# Substitutions in a minibinder against an Fe2OG dioxygenase domain-containing protein

The target was an Fe2OG dioxygenase domain-containing protein from Pentapetalae.

Target sequence: MLFESYDIQKYYDSHIESTTYLLRLLKHRGPKANEDNVAIPPHTDKSFFTILHQNEVDGLHVKTKDGQWIAVEFPPSSFVVMAGDACMGWTNDRVCSPHHRVIMTGEQTRYSMALFSFVSKLIQAPEELVDDEHPLRYKPFDQVELLKYYHTEEGHQAENTVKAFCGI

Starting binder: QLYAFFLDIFLDKDGFQVEIFIDGDDDDDELKDVEVDIVVTSGITPEDKEEIFEIALEAMRYYFNVKSYDSLEAFFFLFLFIIQ

Co-folded model of the target and the binder:
């Protein structure tokens, strides 16, 4: 059960009006004997939020805070919701953008779907989300510029792209 | 070592774009990875939503060789609800 804070509800309508969506449909064939089994290498999403769905063939791994990879199971008709780097920045680290990867463990083809949201407005933590326990961690940033930075050598190699790009 | 093709199919419509990326052996559909990206800006019409849904279903049938996929329909309905 997810609780929403009414203190930040005033930002909801502005986010919806400025949002671009990416719907991504993926087919990953099983790897050949001479191929590695990494379908999608470790990363964080540069979106605000991401919603995932797959067929019965698993592959999604998420990295925990203590650095362990765990395999995510999708019950039938289920979705996985993850925060992206923009949400982590906007919430001032209250919400984590998890590292995740897709690892193929057999010869079966994996089908998956992802919905990514992107907010065109500047990502800036609201005043209400900055306090003594959560001092401001990020300069205001643009998601498109964050994506551009991610595609540079420095940005791609950074352990935490958003912190490298705009951390305080 | 086999080479891979990238075949970008690009459709630019008012309010959304479609790109299709294919990686793998072009002679064997079972050996291909496929990515279909549909980028949607806010404010699209109900007619555009229907077209996006038809494109997604057609992509699943043609490139993924899936005729019907009940959980895909649930995901698309969630998607269409969100982009209102």
């Amino acid at each position: 059960m997810l609780f929403e804070s009414y203190d930040i509800q005033k930002y909801y309508d502005s986010h919806i009006e400025s949002t671009t969506y990416l719907l991504r449909l993926l087919k990953h064939r099983g790897p050949k004997a001479n191929e590695d089994n990494v379908a999608i290498p470790p990363h964080t999403d540069k979106s605000f939020f991401t919603i995932l769905h797959q067929n019965e063939v698993d592959g999604l791994h998420v990295k925990t805070k203590d650095g362990q990879w765990i395999a995510v199971e999708f019950p039938p008709s289920s979705f996985v919701v993850m925060a992206g780097d923009a949400c982590m920045g906007w919430t001032n680290d209250r919400v984590c953008s998890p590292h995740h990867r897709v690892i193929m463990t057999g010869e079966q083809t994996r089908y998956s779907m992802a919905l990514f949201s992107f907010v065109s407005k500047l990502i800036q933590a609201p005043e209400e989300l900055v306090d003594d326990e959560h001092p401001l961690r990020y300069k205001p940033f643009d998601q498109v510029e964050l994506l551009k930075y991610y595609h540079t050598e420095e940005g791609h190699q950074a352990e935490n792209t958003v912190k490298a790009f705009c951390g305080i | 070592q086999l080479y891979a093709f990238f075949l970008d199919i690009f459709l630019d419509k008012d309010g959304f774009q479609v790109e299709i990326f294919i990686d793998g052996d072009d002679d064997d559909d079972e050996l291909k990875d496929v990515e279909v990206d549909i980028v949607v800006t806010s404010g699209i019409t109900p007619e555009d939503k229907e077209e996006i849904f038809e494109i997604a279903l057609e992509a699943m049938r043609y490139y993924f060789n899936v005729k019907s996929y009940d959980s895909l329909e649930a995901f698309f309905f969630l998607f269409l609800f969100i982009i209102q």

All structures and effects described here are a model's predictions, unverified by experiment.

## Trial 1: D37Y+V40I+F75Y

D37Y+V40I+F75Y was predicted to be strongly deleterious to the starting design, the initial baseline. On the binder's third strand, D37 had formed a salt bridge with target R24, and V40 had paired with the backbone of Y21. In its second helix, F75 had nestled among target residues including L23, I51 and M113. The variant could not be placed reliably, leaving the cause unresolved.

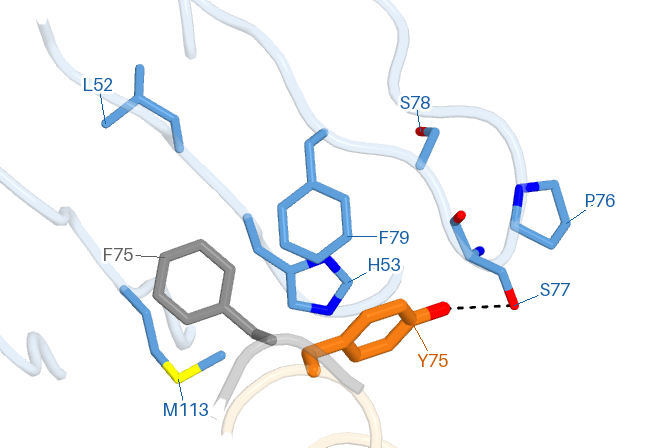
F75Y near target H53, F79 and M113, with the old side chain gray, the new one orange and the target's residues blue. These views use one predicted model apiece and draw its polar contacts as dashes; the text follows the consensus of the predictions, so the two can differ.

## Trial 2: V36I

V36I was predicted to be neutral, and the baseline stood. Both side chains rested against target L25 while the backbone hydrogen-bonded to it. Isoleucine, like valine, is beta-branched and suits a strand, but its extra carbon found no new partner.

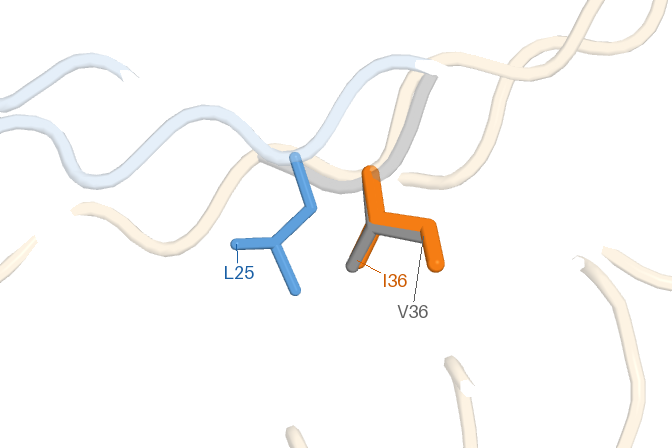
V36I beside target L25.

## Trial 3: L72M

L72M, in the second helix, also came out neutral and was not adopted. Methionine kept leucine's contact with target M113 and reached Y111. Binder Y69 and S71 lost some packing, perhaps offsetting the gain.

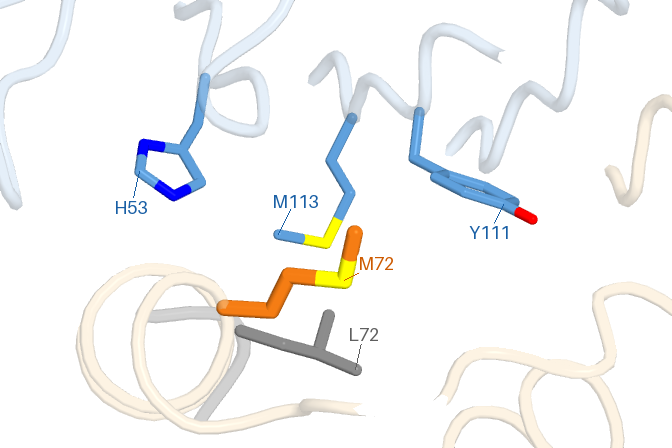
L72M with target H53, Y111 and M113.

## Trial 4: E35Y+Y63F+F64M

The combination E35Y+Y63F+F64M was predicted to be deleterious and was dropped. Strand position 35 exchanged its salt bridge with target R24 for a hydrogen bond to H28. Position 63 lost a faint contact with target K27, while M64 kept phenylalanine's packing partners. Hydrogen bonds from binder D29, L31 and D33 to target K27 and R29 also disappeared. No single substitution could be blamed.

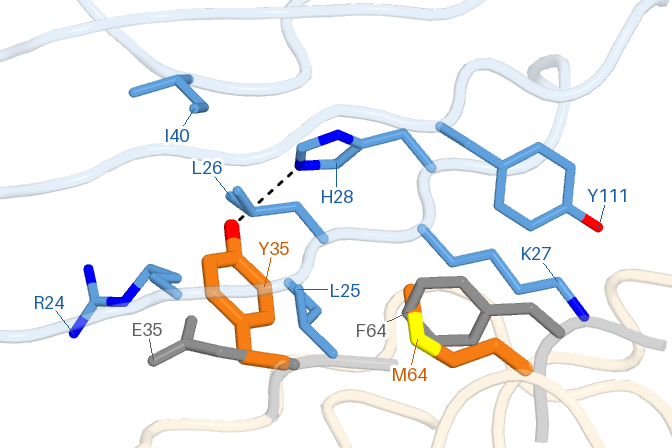
F64M and E35Y around target R24, L26, H28 and Y111.

## Trial 5: F64Y

On its own, F64Y was predicted to be deleterious. This loop residue still lay against target L25, L26, K27 and Y111, and gained hydrogen bonds to the backbone of L25 and L26. Those bonds may not have repaid the cost of taking a hydroxyl out of water.

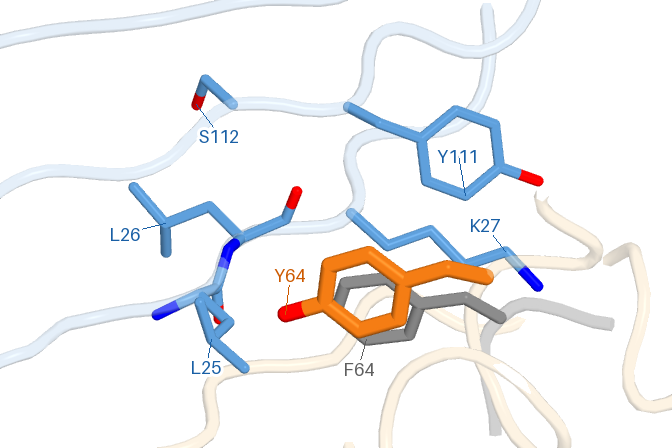
F64Y among target L25, L26, K27 and Y111.

## Trial 6: V39F

The prediction for V39F was neutral, leaving the baseline unchanged. Valine, on the third strand, had only grazed target T20, Y21 and L22. Phenylalanine settled against L22, but that extra nonpolar contact apparently counted for little.

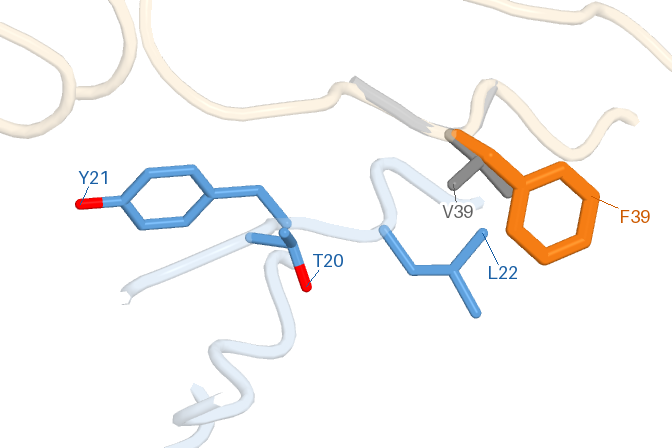
V39F beside target T20, Y21 and L22.

## Trial 7: K32E+F64L+Y69I

Together, K32E+F64L+Y69I had a deleterious predicted effect. Binder loop position 32 stayed marginal despite its reversed charge, and L64 kept phenylalanine's partners. In the second helix, I69 gave up tyrosine's contacts with target N55 and M113, while binder S71 lost its side-chain hold on H53. These losses may have mattered, though no substitution was isolated.

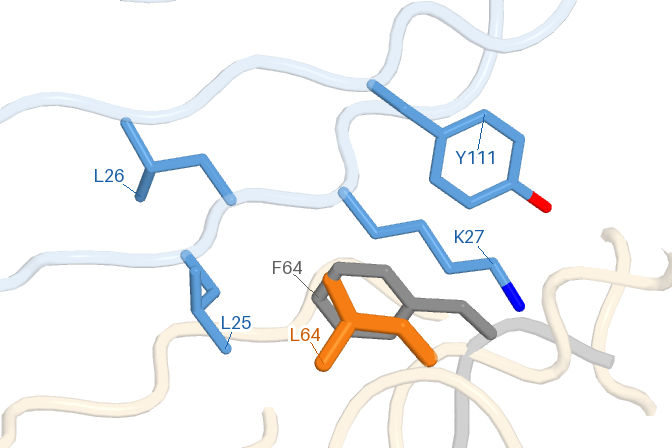
F64L with target L25, L26, K27 and Y111.

## Trial 8: D37E+A56L+S71H

D37E+A56L+S71H was predicted to be deleterious. Glutamate preserved the salt bridge to target R24, and L56, in the first helix, reached target L23 and L25. H71 replaced serine's side-chain hydrogen bond to H53 with a backbone one, and binder F76 lost contact with L23. Crowding by the larger residues was one possible explanation.

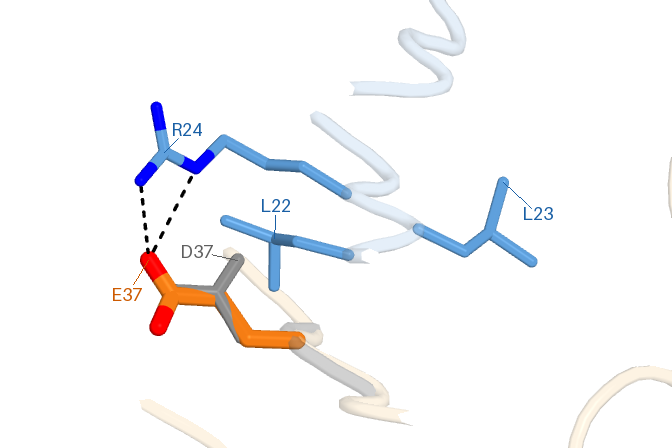
D37E beside target L22, L23 and R24.

## Trial 9: D37Y

Alone, D37Y was predicted to be strongly deleterious. Tyrosine still touched target L22 but could not replace the salt bridge with R24, and the hydrogen bonds from binder D29, L31 and D33 vanished too. The acidic group probably helped anchor the strand, and its loss may have been enough to explain trial 1.

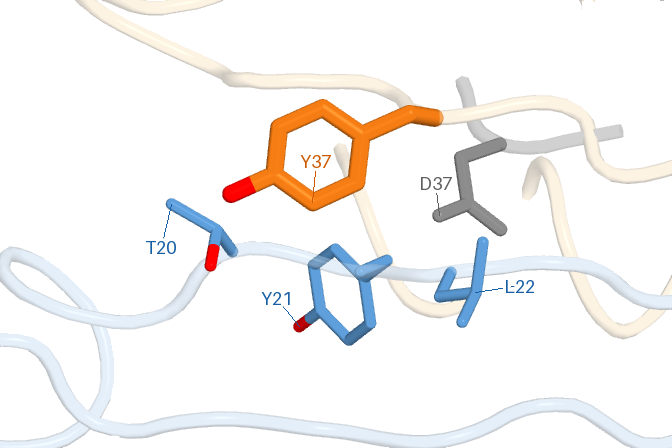
D37Y near target T20, Y21 and L22, with the old binder overlaid on the new pose.

## Trial 10: S42Y

A deleterious effect was predicted for S42Y, in the loop after the third strand. Tyrosine leaned on target I16 and E17, which serine had only brushed. At the strand's other end, binder K32 paired with target R29, but D29, L31 and D33 lost their hydrogen bonds. The bulky ring may have shifted how the strand sat.

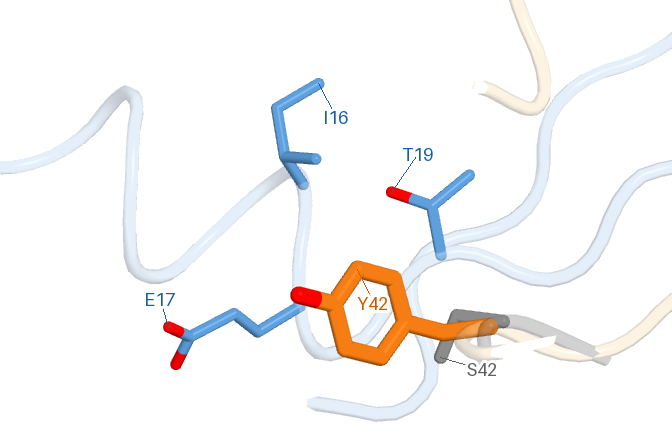
S42Y near target I16, E17 and T19.

## Trial 11: A56R

A56R was predicted to be deleterious as well. Arginine reached target L25, which alanine had scarcely met, but formed no salt bridge, and the contacts around target R29 rearranged as in trial 10. Together with trial 8, this suggested limited room at this helix position.

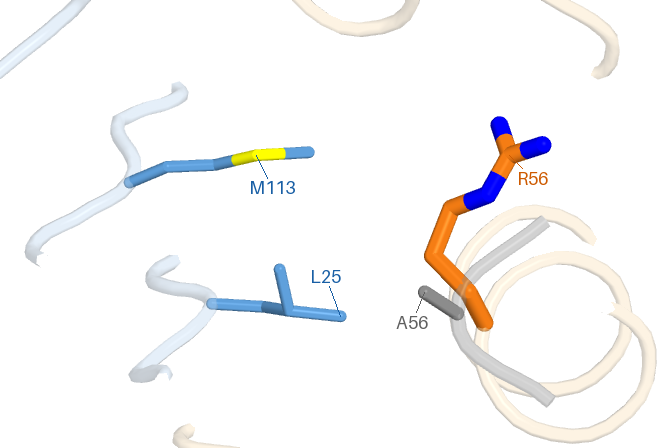
A56R with target L25 and M113.

## Trial 12: E35Q+V36I+L72F

E35Q+V36I+L72F was predicted to be beneficial and became the baseline. Q35 stayed against target R24 and L26 without the salt bridge, and I36 kept its hold on L25. Where leucine had touched only target M113, F72 also reached H53, N55 and Y111. The ring's broader coverage was a plausible source of the gain, especially as V36I alone had been neutral, but it was not separated from E35Q.

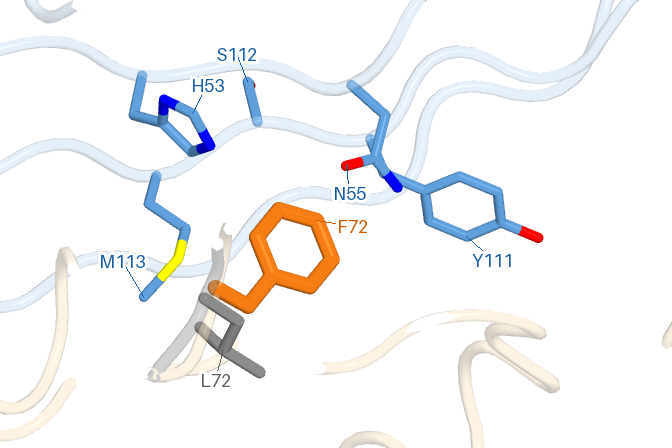
L72F among target H53, N55, Y111 and M113.

## Trial 13: L78K

Against the new baseline, L78K was predicted to be deleterious. Leucine, in the second helix, had covered target I51 and F79. Lysine made no lasting contact, and binder F75 slipped away from L23 and I51. A charged side chain probably suited this hydrophobic patch poorly.

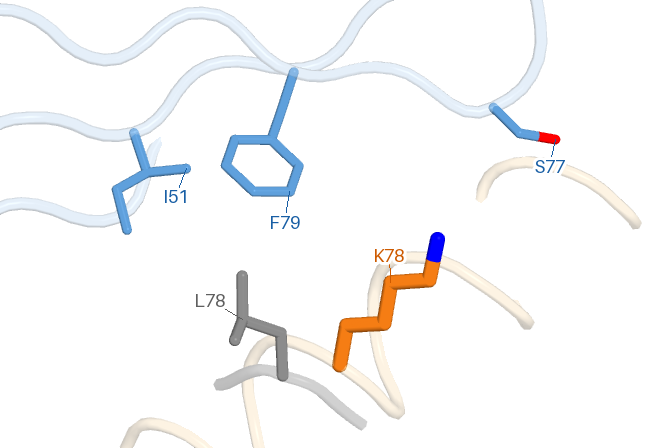
L78K near target I51, S77 and F79.

## Trial 14: F72H

F72H had a strongly deleterious predicted effect and was discarded. Histidine held none of phenylalanine's contacts with target H53, N55, Y111 and M113. Since leucine and methionine had both been tolerated, the site seemed to need nonpolar character more than a ring as such.

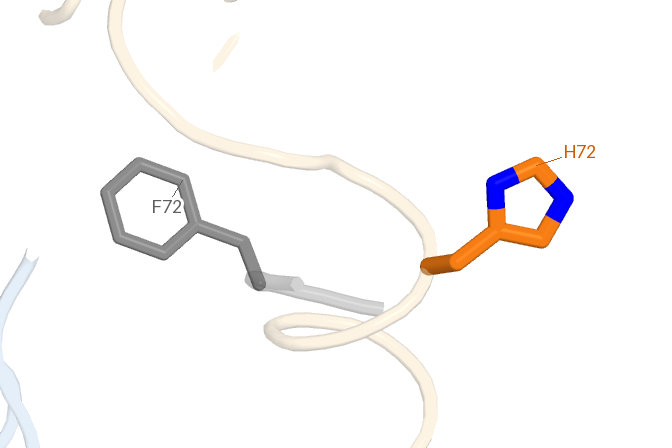
F72H, with the old binder overlaid on the new pose and no target residue near enough to draw.

## Trial 15: Q1H+L2R+V40P

Q1H+L2R+V40P was predicted to be strongly deleterious, and the model could not settle on a binding mode. The binder's N-terminal residues had had no stable role at the interface, whereas V40 had paired with the backbone of target Y21. Proline lacks an amide hydrogen and disrupts strands, making it the likeliest, though unproven, cause.

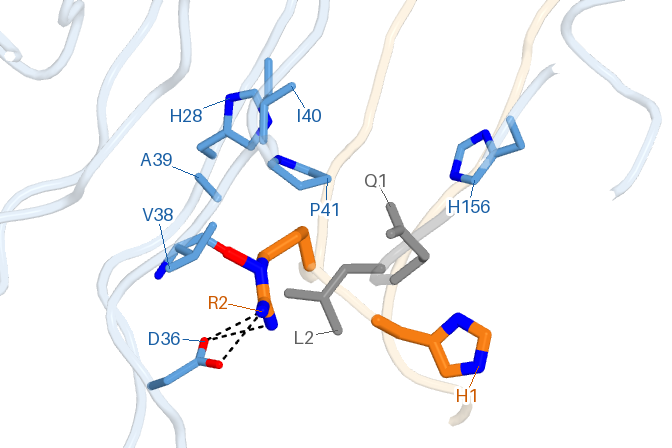
L2R and Q1H with target H28, D36, V38 and H156.

## Trial 16: I82L

The prediction for I82L, at the end of the second helix, was beneficial, and it was kept. Leucine retained target Y21 but lost L115. Farther away, binder M60 moved from L25 to M113, F64 exchanged K27 for M113, and N65 took over F64's hydrogen bond to Y111. The local contacts did not explain the gain, though leucine's greater helix propensity may have helped.

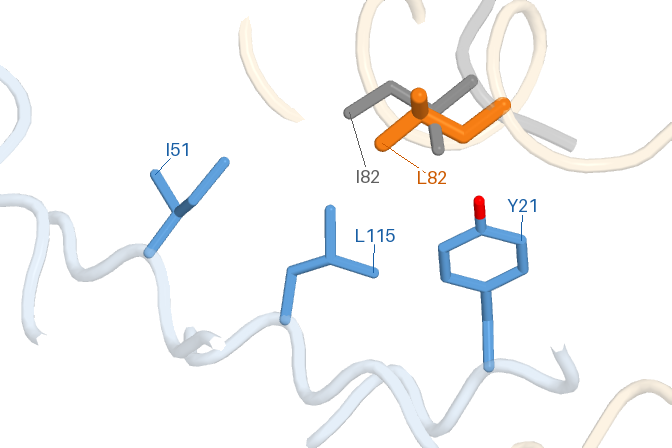
I82L with target Y21, I51 and L115.

## The final design

The best design carried E35Q+V36I+L72F+I82L. It was predicted to be a large improvement on the start, with a confidently modelled interface.

Final binder: QLYAFFLDIFLDKDGFQVEIFIDGDDDDDELKDVQIDIVVTSGITPEDKEEIFEIALEAMRYYFNVKSYDSFEAFFFLFLFLIQ

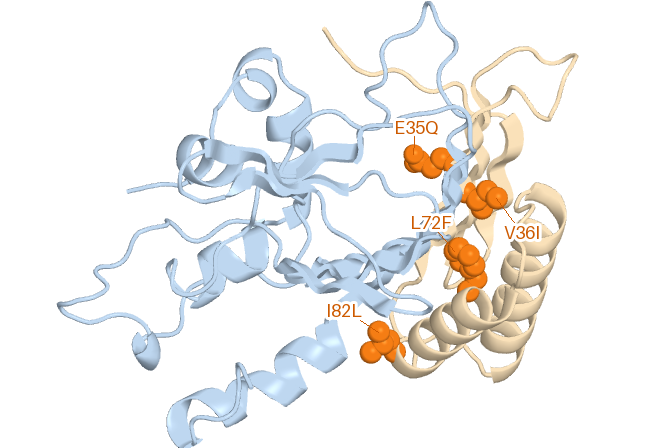
The final complex, with the target pale blue, the binder pale orange and the substituted side chains as orange spheres.

## What this target wants

The predictions favored a binder strand running along target Y21 to K27, with backbone pairing from V34, I36, I38 and V40. An acidic side chain at binder position 37, facing target R24, appeared important, whereas the charge at 35 was dispensable in the final design.

Beside that strand, the predictions favored a hydrophobic face. Binder F64, F72, F75, F76 and F79 covered the surface around target L23, L25, Y111, M113 and L115. L78 lay over target I51 and F79, L82 met Y21, and the small, polar S71 hydrogen-bonded to H53.

The models disfavored polar or charged replacements at binder positions 64, 72 and 78, tyrosine at 37, bulk at 42 and 56, and probably proline in the pairing strand. Extra contacts alone often brought no predicted benefit, particularly when existing ones were lost elsewhere.